Side-chain swaps in a minibinder against YdaF

The target is the putative bacterial ribosomal N-acetyltransferase YdaF.

Target sequence: MADIIISLLEESDAQKLFTFELKNRAFFEKVGFSRGDNYYELNNFNTIMKESIEEQEKGLVYMYLIKNHNGMILGRINLLSVVRGIFNKAELGYRIGEEHQGKGYATSAVKLILDKAVNIHKLHRIEAGTSPYNIGSQIVLIKNGFQFTGRNSKYIYKNGEWCDSIFFERIFD

Starting binder sequence: VREVEIEDEDEPLLEQALEYARREVPAPIRSYRLEKYEDDVGGVIDVFLVVAVEDEDGNRYQFIFRVADGEVFAQVLDLQRAN

This is the structural model for those sequences.
């Protein structure tokens, strides 16, 4: 395991997270994660954070920061689109800062959030989608016991075009 | 996880992985690509070989082969051919 922790996002994390997001903006946009200019304005970011924390308190999302032991933010990892009832599921998403790539942090963070998903959030199914060309993410999922379930053509709009997505799931009894 | 260069000592496993893909793909293979990846987690390195193929019908498939135990963890991806 890489030497990391994950911490549930709190409103007091806003400034540190904003700095991380600004620092990594170009990298994330290059790989297709665009949030637009409004996100990168501090007042707008703080409003978005407050709204996100409210959704989290309602159990609609569970958002985590990936940190080293010094409290430095290495990335983000989230359980999004939480649906209870007959599905009891969420969607996994993560991103690692550019300078923290290639150090096993994604693989370790996914392991940690799956433990949270089962033991704290009591979820039955975790779904994840990624590009067919993103082998690194596929390996992270495979190492964490995810199973391939299929694909959707032209599923997600990235960098001016509709791109295919492939899907994986992890099921807990 | 990062892509790494294929080395001469990888050739026997790459041939096994390609043969596996030939058995699993229902139509003859038109083209293929071989890739190698490493995931280094706290100094423990896992190595993966990837066989990406396109068959003569234009369907695309991908097989991820873990070197340590010879298992194929990810299965065939049936990518829709372009309209």
């Amino acid at each position: 395991m890489a030497d990391i922790i994950i911490s549930l996002l709190e409103e007091s994390d806003a400034q540190k997270l904003f700095t991380f997001e600004l620092k990594n903006r170009a990298f994330f946009e290059k790989v297709g994660f665009s949030r637009g200019d409004n996100y990168y304005e501090l007042n707008n970011f703080n409003t978005i954070m407050k709204e996100s924390i409210e959704e989290q308190e309602k159990g609609l999302v569970y958002m985590y920061l990936i940190k080293n032991h010094n409290g430095m933010i290495l990335g983000r990892i989230n359980l999004l689109s939480v649906v209870r009832g007959i599905f009891n599921k969420a969607e996994l998403g993560y991103r690692i800062g550019e300078e923290h790539q290639g150090k096993g942090y994604a693989t370790s963070a996914v392991k940690l959030i799956l433990d949270k998903a089962v033991n704290i959030h009591k979820l039955h199914r975790i779904e994840a989608g990624t590009s067919p060309y993103n082998i690194g993410s596929q390996i992270v999922l495979i190492k964490n016991g995810f199973q391939f379930t299929g694909r959707n053509s032209k599923y997600i709009y990235k960098n001016g075009e509709w791109c295919d997505s492939i899907f994986f799931e992890r099921i807990f009894d | 996880v990062r892509e790494v260069e294929i080395e001469d000592e990888d050739e026997p496993l790459l041939e096994q992985a390609l043969e596996y893909a030939r058995r699993e793909v229902p139509a003859p293979i038109r083209s293929y690509r071989l890739e190698k990846y490493e995931d280094d987690v706290g100094g423990v390195i896992d190595v993966f070989l990837v066989v990406a193929v396109e068959d003569e019908d234009g369907n695309r498939y991908q097989f991820i082969f873990r070197v340590a135990d010879g298992e194929v963890f990810a299965q065939v991806l049936d990518l829709q051919r372009a309209n």

All structures and effects described here are computational predictions, judged at the binding interface rather than measured.

Changing binder phenylalanine 48 to tyrosine and arginine 60 to leucine strengthens predicted binding. Tyr48, on the second strand, lies against target Ile139 and Lys143 just as phenylalanine does. Leu60, on the third strand, gives up the arginine's hydrogen bond to target Tyr133, while binder Ile64 gains contact with target Ile135 and Gln138. That hydrogen bond appears dispensable, although neither swap can be credited alone. This mutant becomes the template, the design on which further swaps are made.

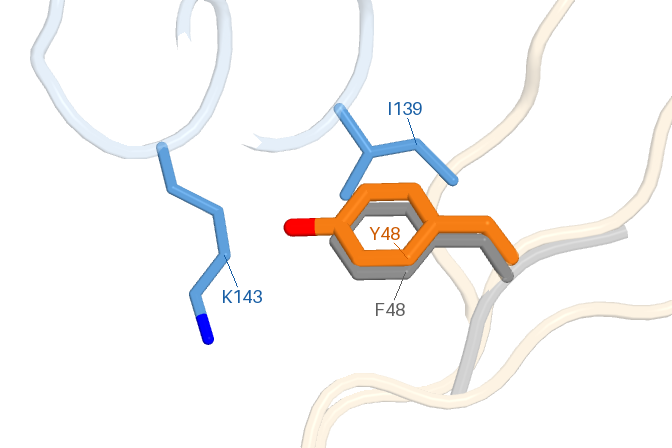
Phenylalanine 48 to tyrosine beside target Ile139 and Lys143, with the old side chain gray, the new one orange and target residues blue. Dashes in these pictures mark polar contacts in a single prediction; a bond that most other predictions lack is treated as absent in the text.

Consider valine 1 to leucine with isoleucine 64 to glutamine, a pair predicted to worsen binding greatly. The binder's first residue shifts from target Gly136 to Ile135, still touching Ile139. On the third strand, Gln64 trades packing against target Ile135, Gln138 and Ile142 for a hydrogen bond to Gln138, and binder Asp39 loses its hydrogen bond to target Thr107. A polar amide is probably a poor cover for this largely hydrophobic helix face. The template is unchanged.

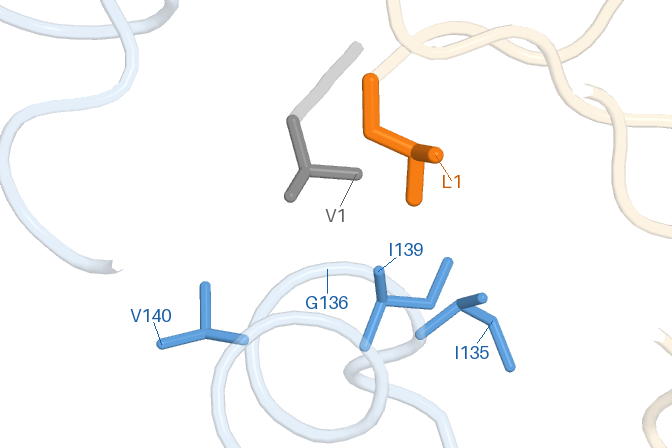
Valine 1 to leucine, with target Ile135, Gly136, Ile139 and Val140.

As far as modelled binding goes, valine 41 to glutamine with valine 76 to isoleucine is highly detrimental. Gln41, on the binder's first strand, stays against target Met1 and Thr107 and adds hydrogen bonds to Ser108 and the Gly104 backbone. On the fourth strand, however, Ile76 no longer sits against target Ile142, Phe148 and Phe168 as the valine does. Losing that hydrophobic contact may outweigh the new bonds, and neither swap is kept.

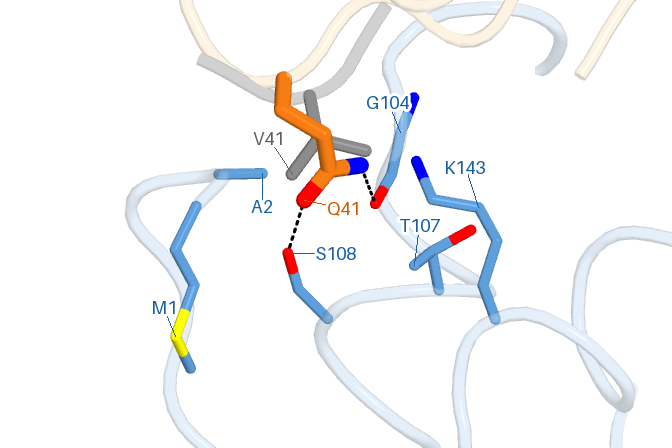
Valine 41 to glutamine, with target Met1, Ala2, Gly104, Thr107, Ser108 and Lys143.

The binder is altered by isoleucine 64 to leucine and leucine 79 to glutamine, and its predicted grip stays about as it was. Leu64 keeps target Gln138 and exchanges Ile135 and Ile142 for Ile139, so a similar aliphatic side chain seems acceptable here. Binder residue 79 only grazes target Arg151 in either form. With no clear gain, the template stands.

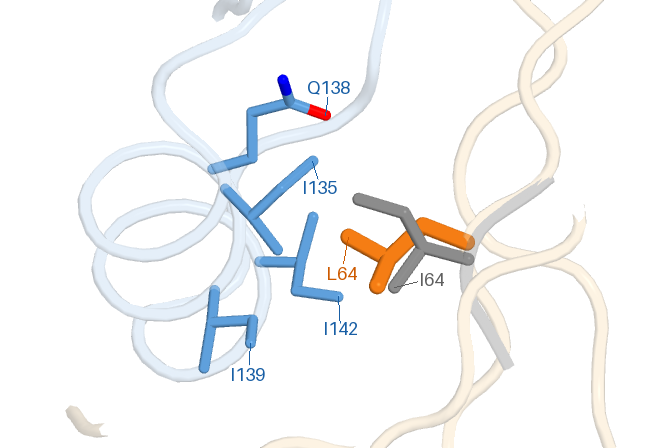
Isoleucine 64 to leucine, with target Ile135, Gln138, Ile139 and Ile142.

With aspartate 40 to glutamate and leucine 77 to histidine present, the binder's hold is expected to loosen sharply. Binder Asp40 forms a backbone-to-backbone hydrogen bond with target Gly104, which Glu40 lacks despite carrying the same charge. Residue 77, on the fourth strand, hardly reaches target Phe148 before or after. Binder Ile64 also slips off target Ile135 and Gln138, suggesting a wider change in fit. Both swaps are dropped.

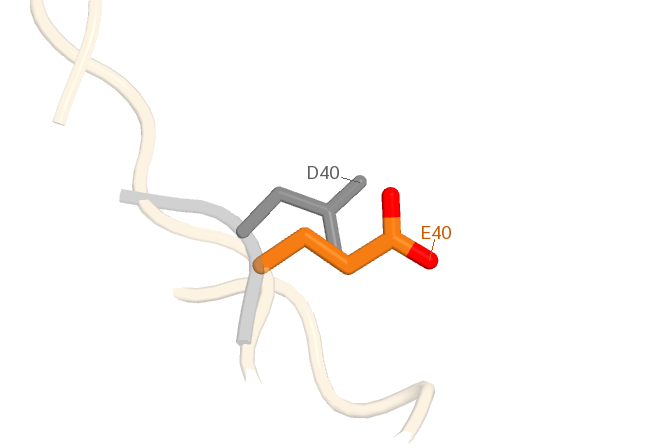
Aspartate 40 to glutamate, with no target residue near enough to be drawn.

For isoleucine 64 to phenylalanine with leucine 77 to isoleucine, the predicted binding verdict is unfavorable. The Phe64 ring covers target Ile135, Ile139 and Ile142 but leaves Gln138, while Ile77 remains marginal to target Phe148. Elsewhere, binder Asp39 and Asp46 stop packing against target Lys143. The bulkier ring may displace the sheet from the target helix, and the template is retained.

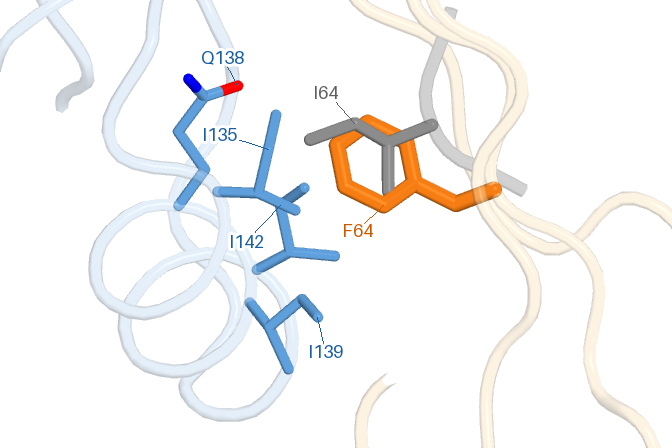
Isoleucine 64 to phenylalanine, with target Ile135, Gln138, Ile139 and Ile142.

Swapping aspartate 39 to serine and aspartate 40 to asparagine weakens computed binding. Asp39, on the binder's first strand, accepts a hydrogen bond from target Thr107 and forms a salt bridge with Lys143. The shorter, neutral serine still hydrogen-bonds to the lysine but loses both the charge pairing and Thr107. Asn40, like Glu40, lacks the backbone bond to target Gly104. Either loss could matter, and the template keeps both aspartates.

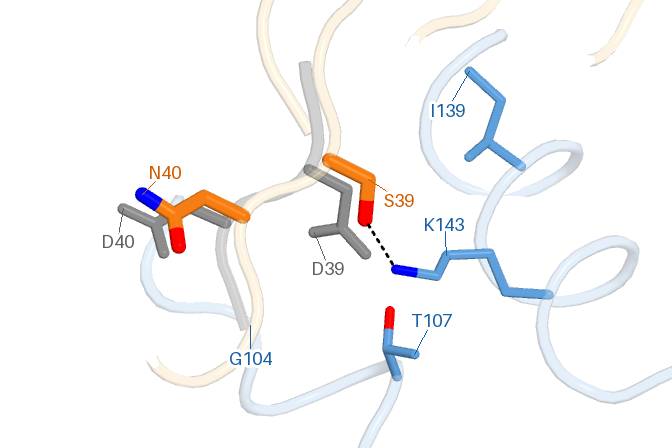
Aspartate 39 to serine and aspartate 40 to asparagine, with target Gly104, Thr107, Ile139 and Lys143.

Consider next tyrosine 48 to phenylalanine with leucine 77 to methionine, which tends to improve binding in the model. The restored Phe48 meets the same target residues, Ile139 and Lys143, and Met77 is as peripheral to target Phe148 as the leucine. The contacts therefore do not explain the gain, though the tyrosine hydroxyl appears unnecessary. This mutant becomes the template, carrying Leu60 and Met77.

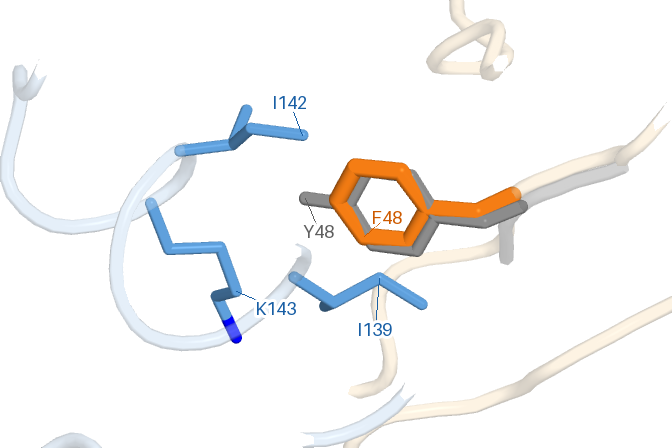
Tyrosine 48 to phenylalanine, with target Ile139, Ile142 and Lys143.

In terms of predicted binding, aspartate 46 to glutamate with valine 50 to leucine is detrimental. Both swaps lengthen a side chain on the binder's second strand. Glu46 preserves the salt bridge to target Lys143, and Leu50 preserves the contact with target Ile135. Unchanged partners leave the decline unexplained, although the shorter residues may simply fit better. Neither swap is adopted.

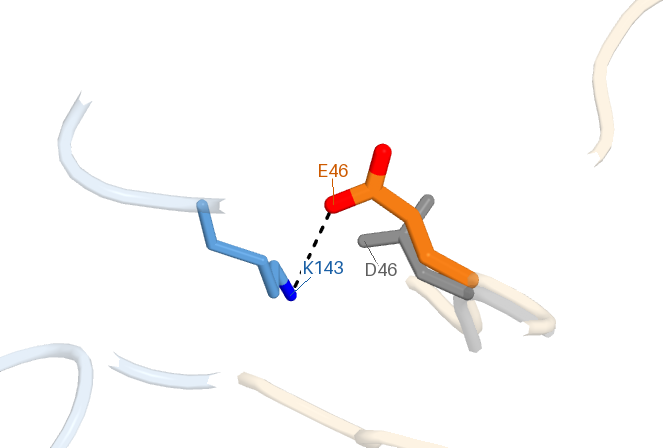
Aspartate 46 to glutamate, with target Lys143.

The binder's first strand is altered by arginine 33 to glutamate and valine 41 to aspartate. Its predicted grip is greatly loosened, and the model cannot place it reliably on the target. In the template, Arg33 has no stable target partner, whereas Val41 rests against target Met1, Ala2 and Thr107. Putting a carboxylate on that mostly nonpolar patch is a plausible cause, but the charge reversal at 33 may contribute. The template stays.

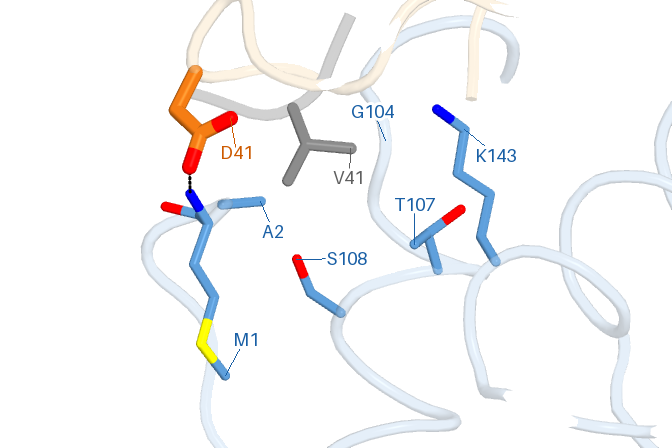
Valine 41 to aspartate, with target Met1, Ala2, Gly104, Thr107, Ser108 and Lys143.

Provided glutamine 62 to tryptophan and aspartate 78 to tyrosine are present, the modelled hold slackens considerably. Trp62, on the binder's third strand, replaces a hydrogen bond to the target Pro132 backbone with packing on Tyr133. Tyr78, on the fourth, spreads over target Pro132, Gln138, Phe148 and Ile166 and makes new hydrogen bonds, but forfeits the salt bridge to Arg151. The added aromatic contact apparently cannot compensate for the original polar pairings, and the mutant is set aside.

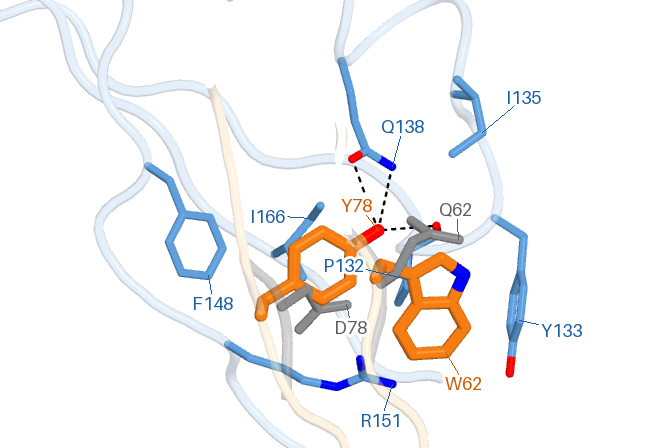
Aspartate 78 to tyrosine and glutamine 62 to tryptophan, with target Pro132, Tyr133, Ile135, Gln138, Phe148, Arg151 and Ile166.

Looking at valine 1 to leucine with isoleucine 64 to leucine, the computed verdict is unfavorable. Leu1 again moves from target Gly136 to Ile135, and Leu64 retains only target Ile142. As in the earlier Leu1 mutant, binder Tyr37 loses target Ile139 and binder Asp39 loses its bond to target Thr107. Because Leu64 is tolerated in another pairing, suspicion falls on Leu1, which may disturb the first strand. The template is unchanged.

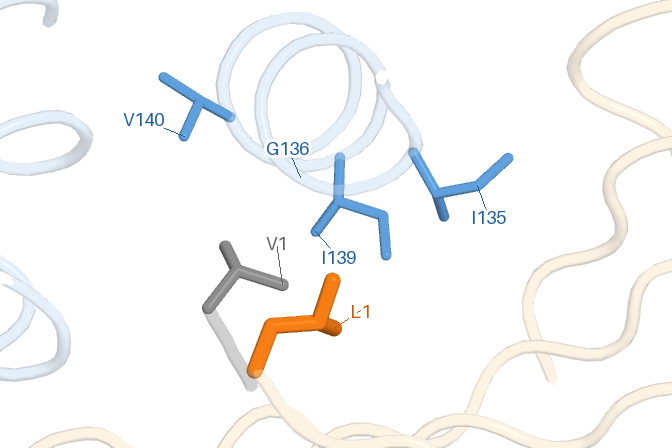
Valine 1 to leucine, with target Ile135, Gly136, Ile139 and Val140.

The consequence of tyrosine 37 to arginine with methionine 77 to alanine is much weaker predicted binding. Arg37, on the binder's first strand, still contacts target Ile135 and Ile139, but offers these hydrophobic residues a flexible, charged chain in place of a ring. Ala77 stays at the fringe of target Phe148, and nearby binder Gln80 loses its hydrogen bond to target Arg151. Either change could be responsible, and neither swap is carried forward.

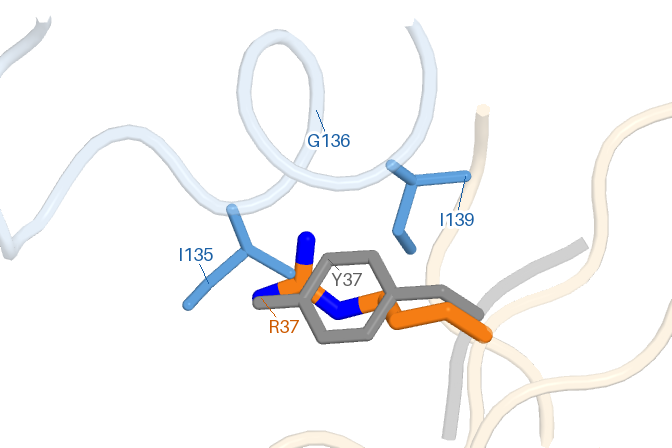
Tyrosine 37 to arginine, with target Ile135, Gly136 and Ile139.

Consider methionine 77 to arginine with aspartate 78 to asparagine, which is expected to worsen binding. Arg77 makes little contact with target Phe148. Asn78 hydrogen-bonds to target Arg151 and touches Ile166, but loses the salt bridge and the packing on Phe148. Together the swaps make this stretch of the binder more positive, which probably suits the target arginine poorly. The template is retained.

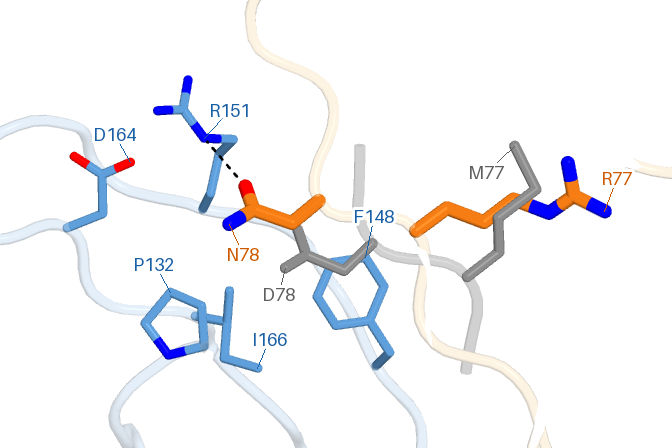
Aspartate 78 to asparagine and methionine 77 to arginine, with target Pro132, Phe148, Arg151, Asp164 and Ile166.

As far as computed binding goes, tyrosine 37 to threonine with valine 76 to leucine is detrimental. The small Thr37 scarcely reaches target Ile135 and Ile139, which the tyrosine covers. Leu76 holds target Ile142 and Phe148 but loses Phe168. Like Ile76, it makes less contact than valine despite being larger, suggesting that shape matters more than bulk there. Both swaps are discarded.

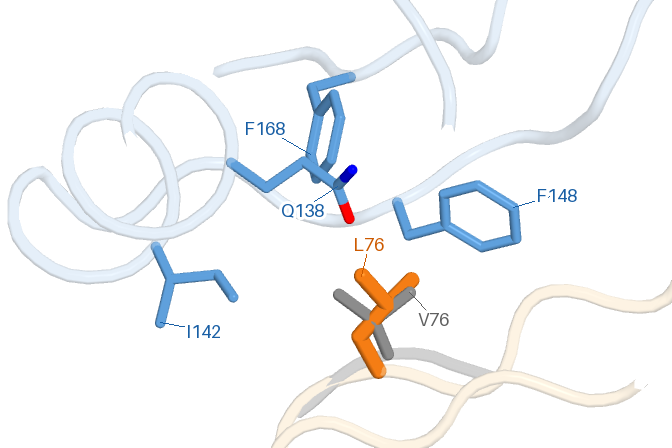
Valine 76 to leucine, with target Gln138, Ile142, Phe148 and Phe168.

The binder is altered by aspartate 39 to glycine and glutamine 62 to methionine. Its modelled grip loosens severely, with no trustworthy bound arrangement emerging. Glycine has no side chain to engage target Thr107 and Lys143 and may destabilize the strand, while methionine cannot replace the glutamine's hydrogen bond to the target Pro132 backbone. These explanations are inferred from the template, which stays in place.

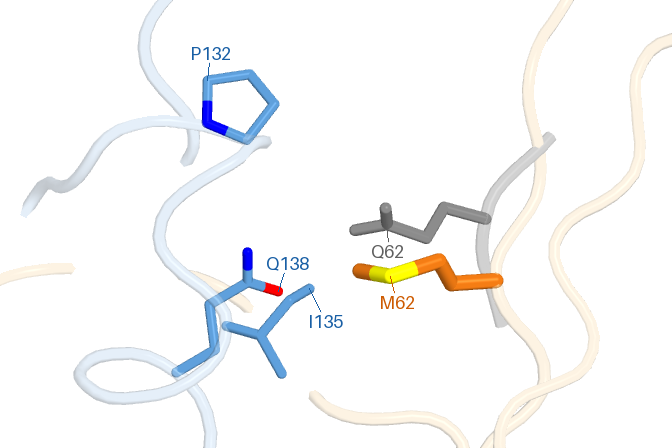
Glutamine 62 to methionine, laid onto the template's pose, with target Pro132, Ile135 and Gln138.

The best design overall is the template left by the eighth mutant. It differs from the start only by arginine 60 to leucine and leucine 77 to methionine, and has a confidently modelled interface with far better predicted binding. Neither new residue makes steady target contact, so their influence may be indirect.

Final binder sequence: VREVEIEDEDEPLLEQALEYARREVPAPIRSYRLEKYEDDVGGVIDVFLVVAVEDEDGNLYQFIFRVADGEVFAQVMDLQRAN

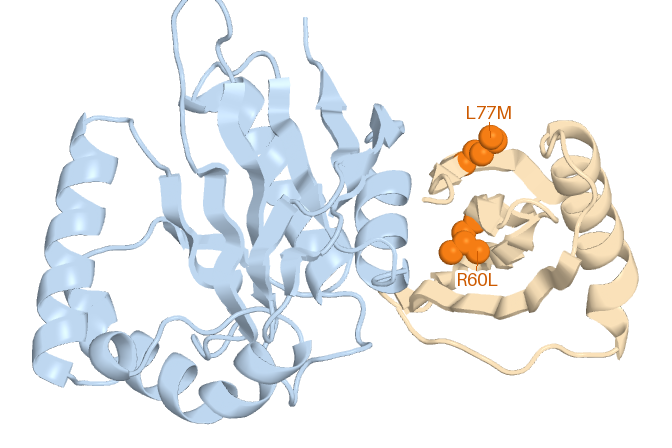
The final complex, with the target pale blue, the binder pale orange and side chains that differ from the start as orange spheres.

The predictions favor a binder sheet that covers the target helix bearing Ile135, Ile139 and Ile142 with closely fitted hydrophobic side chains. On the binder, this means aromatic rings at 37 and 48, valines at 1 and 50, and isoleucine or possibly leucine at 64. Compact valines also suit position 76, against target Ile142, Phe148 and Phe168, and position 41, against target Met1, Ala2 and Thr107. Around this core, the models prefer binder Asp39 and Asp46 facing target Lys143, Asp78 and Gln80 facing target Arg151, and Gln62 bonded to the target Pro132 backbone, with aspartate retained at 40 and with Leu60 and Met77 at the margin.

Because swaps come in pairs, these individual preferences remain inferences. Taken together, the predictions argue against removing the acidic partners of target Lys143 and Arg151, placing polar or charged groups on the hydrophobic patches, and enlarging side chains that already fit, even when doing so adds contacts or hydrogen bonds.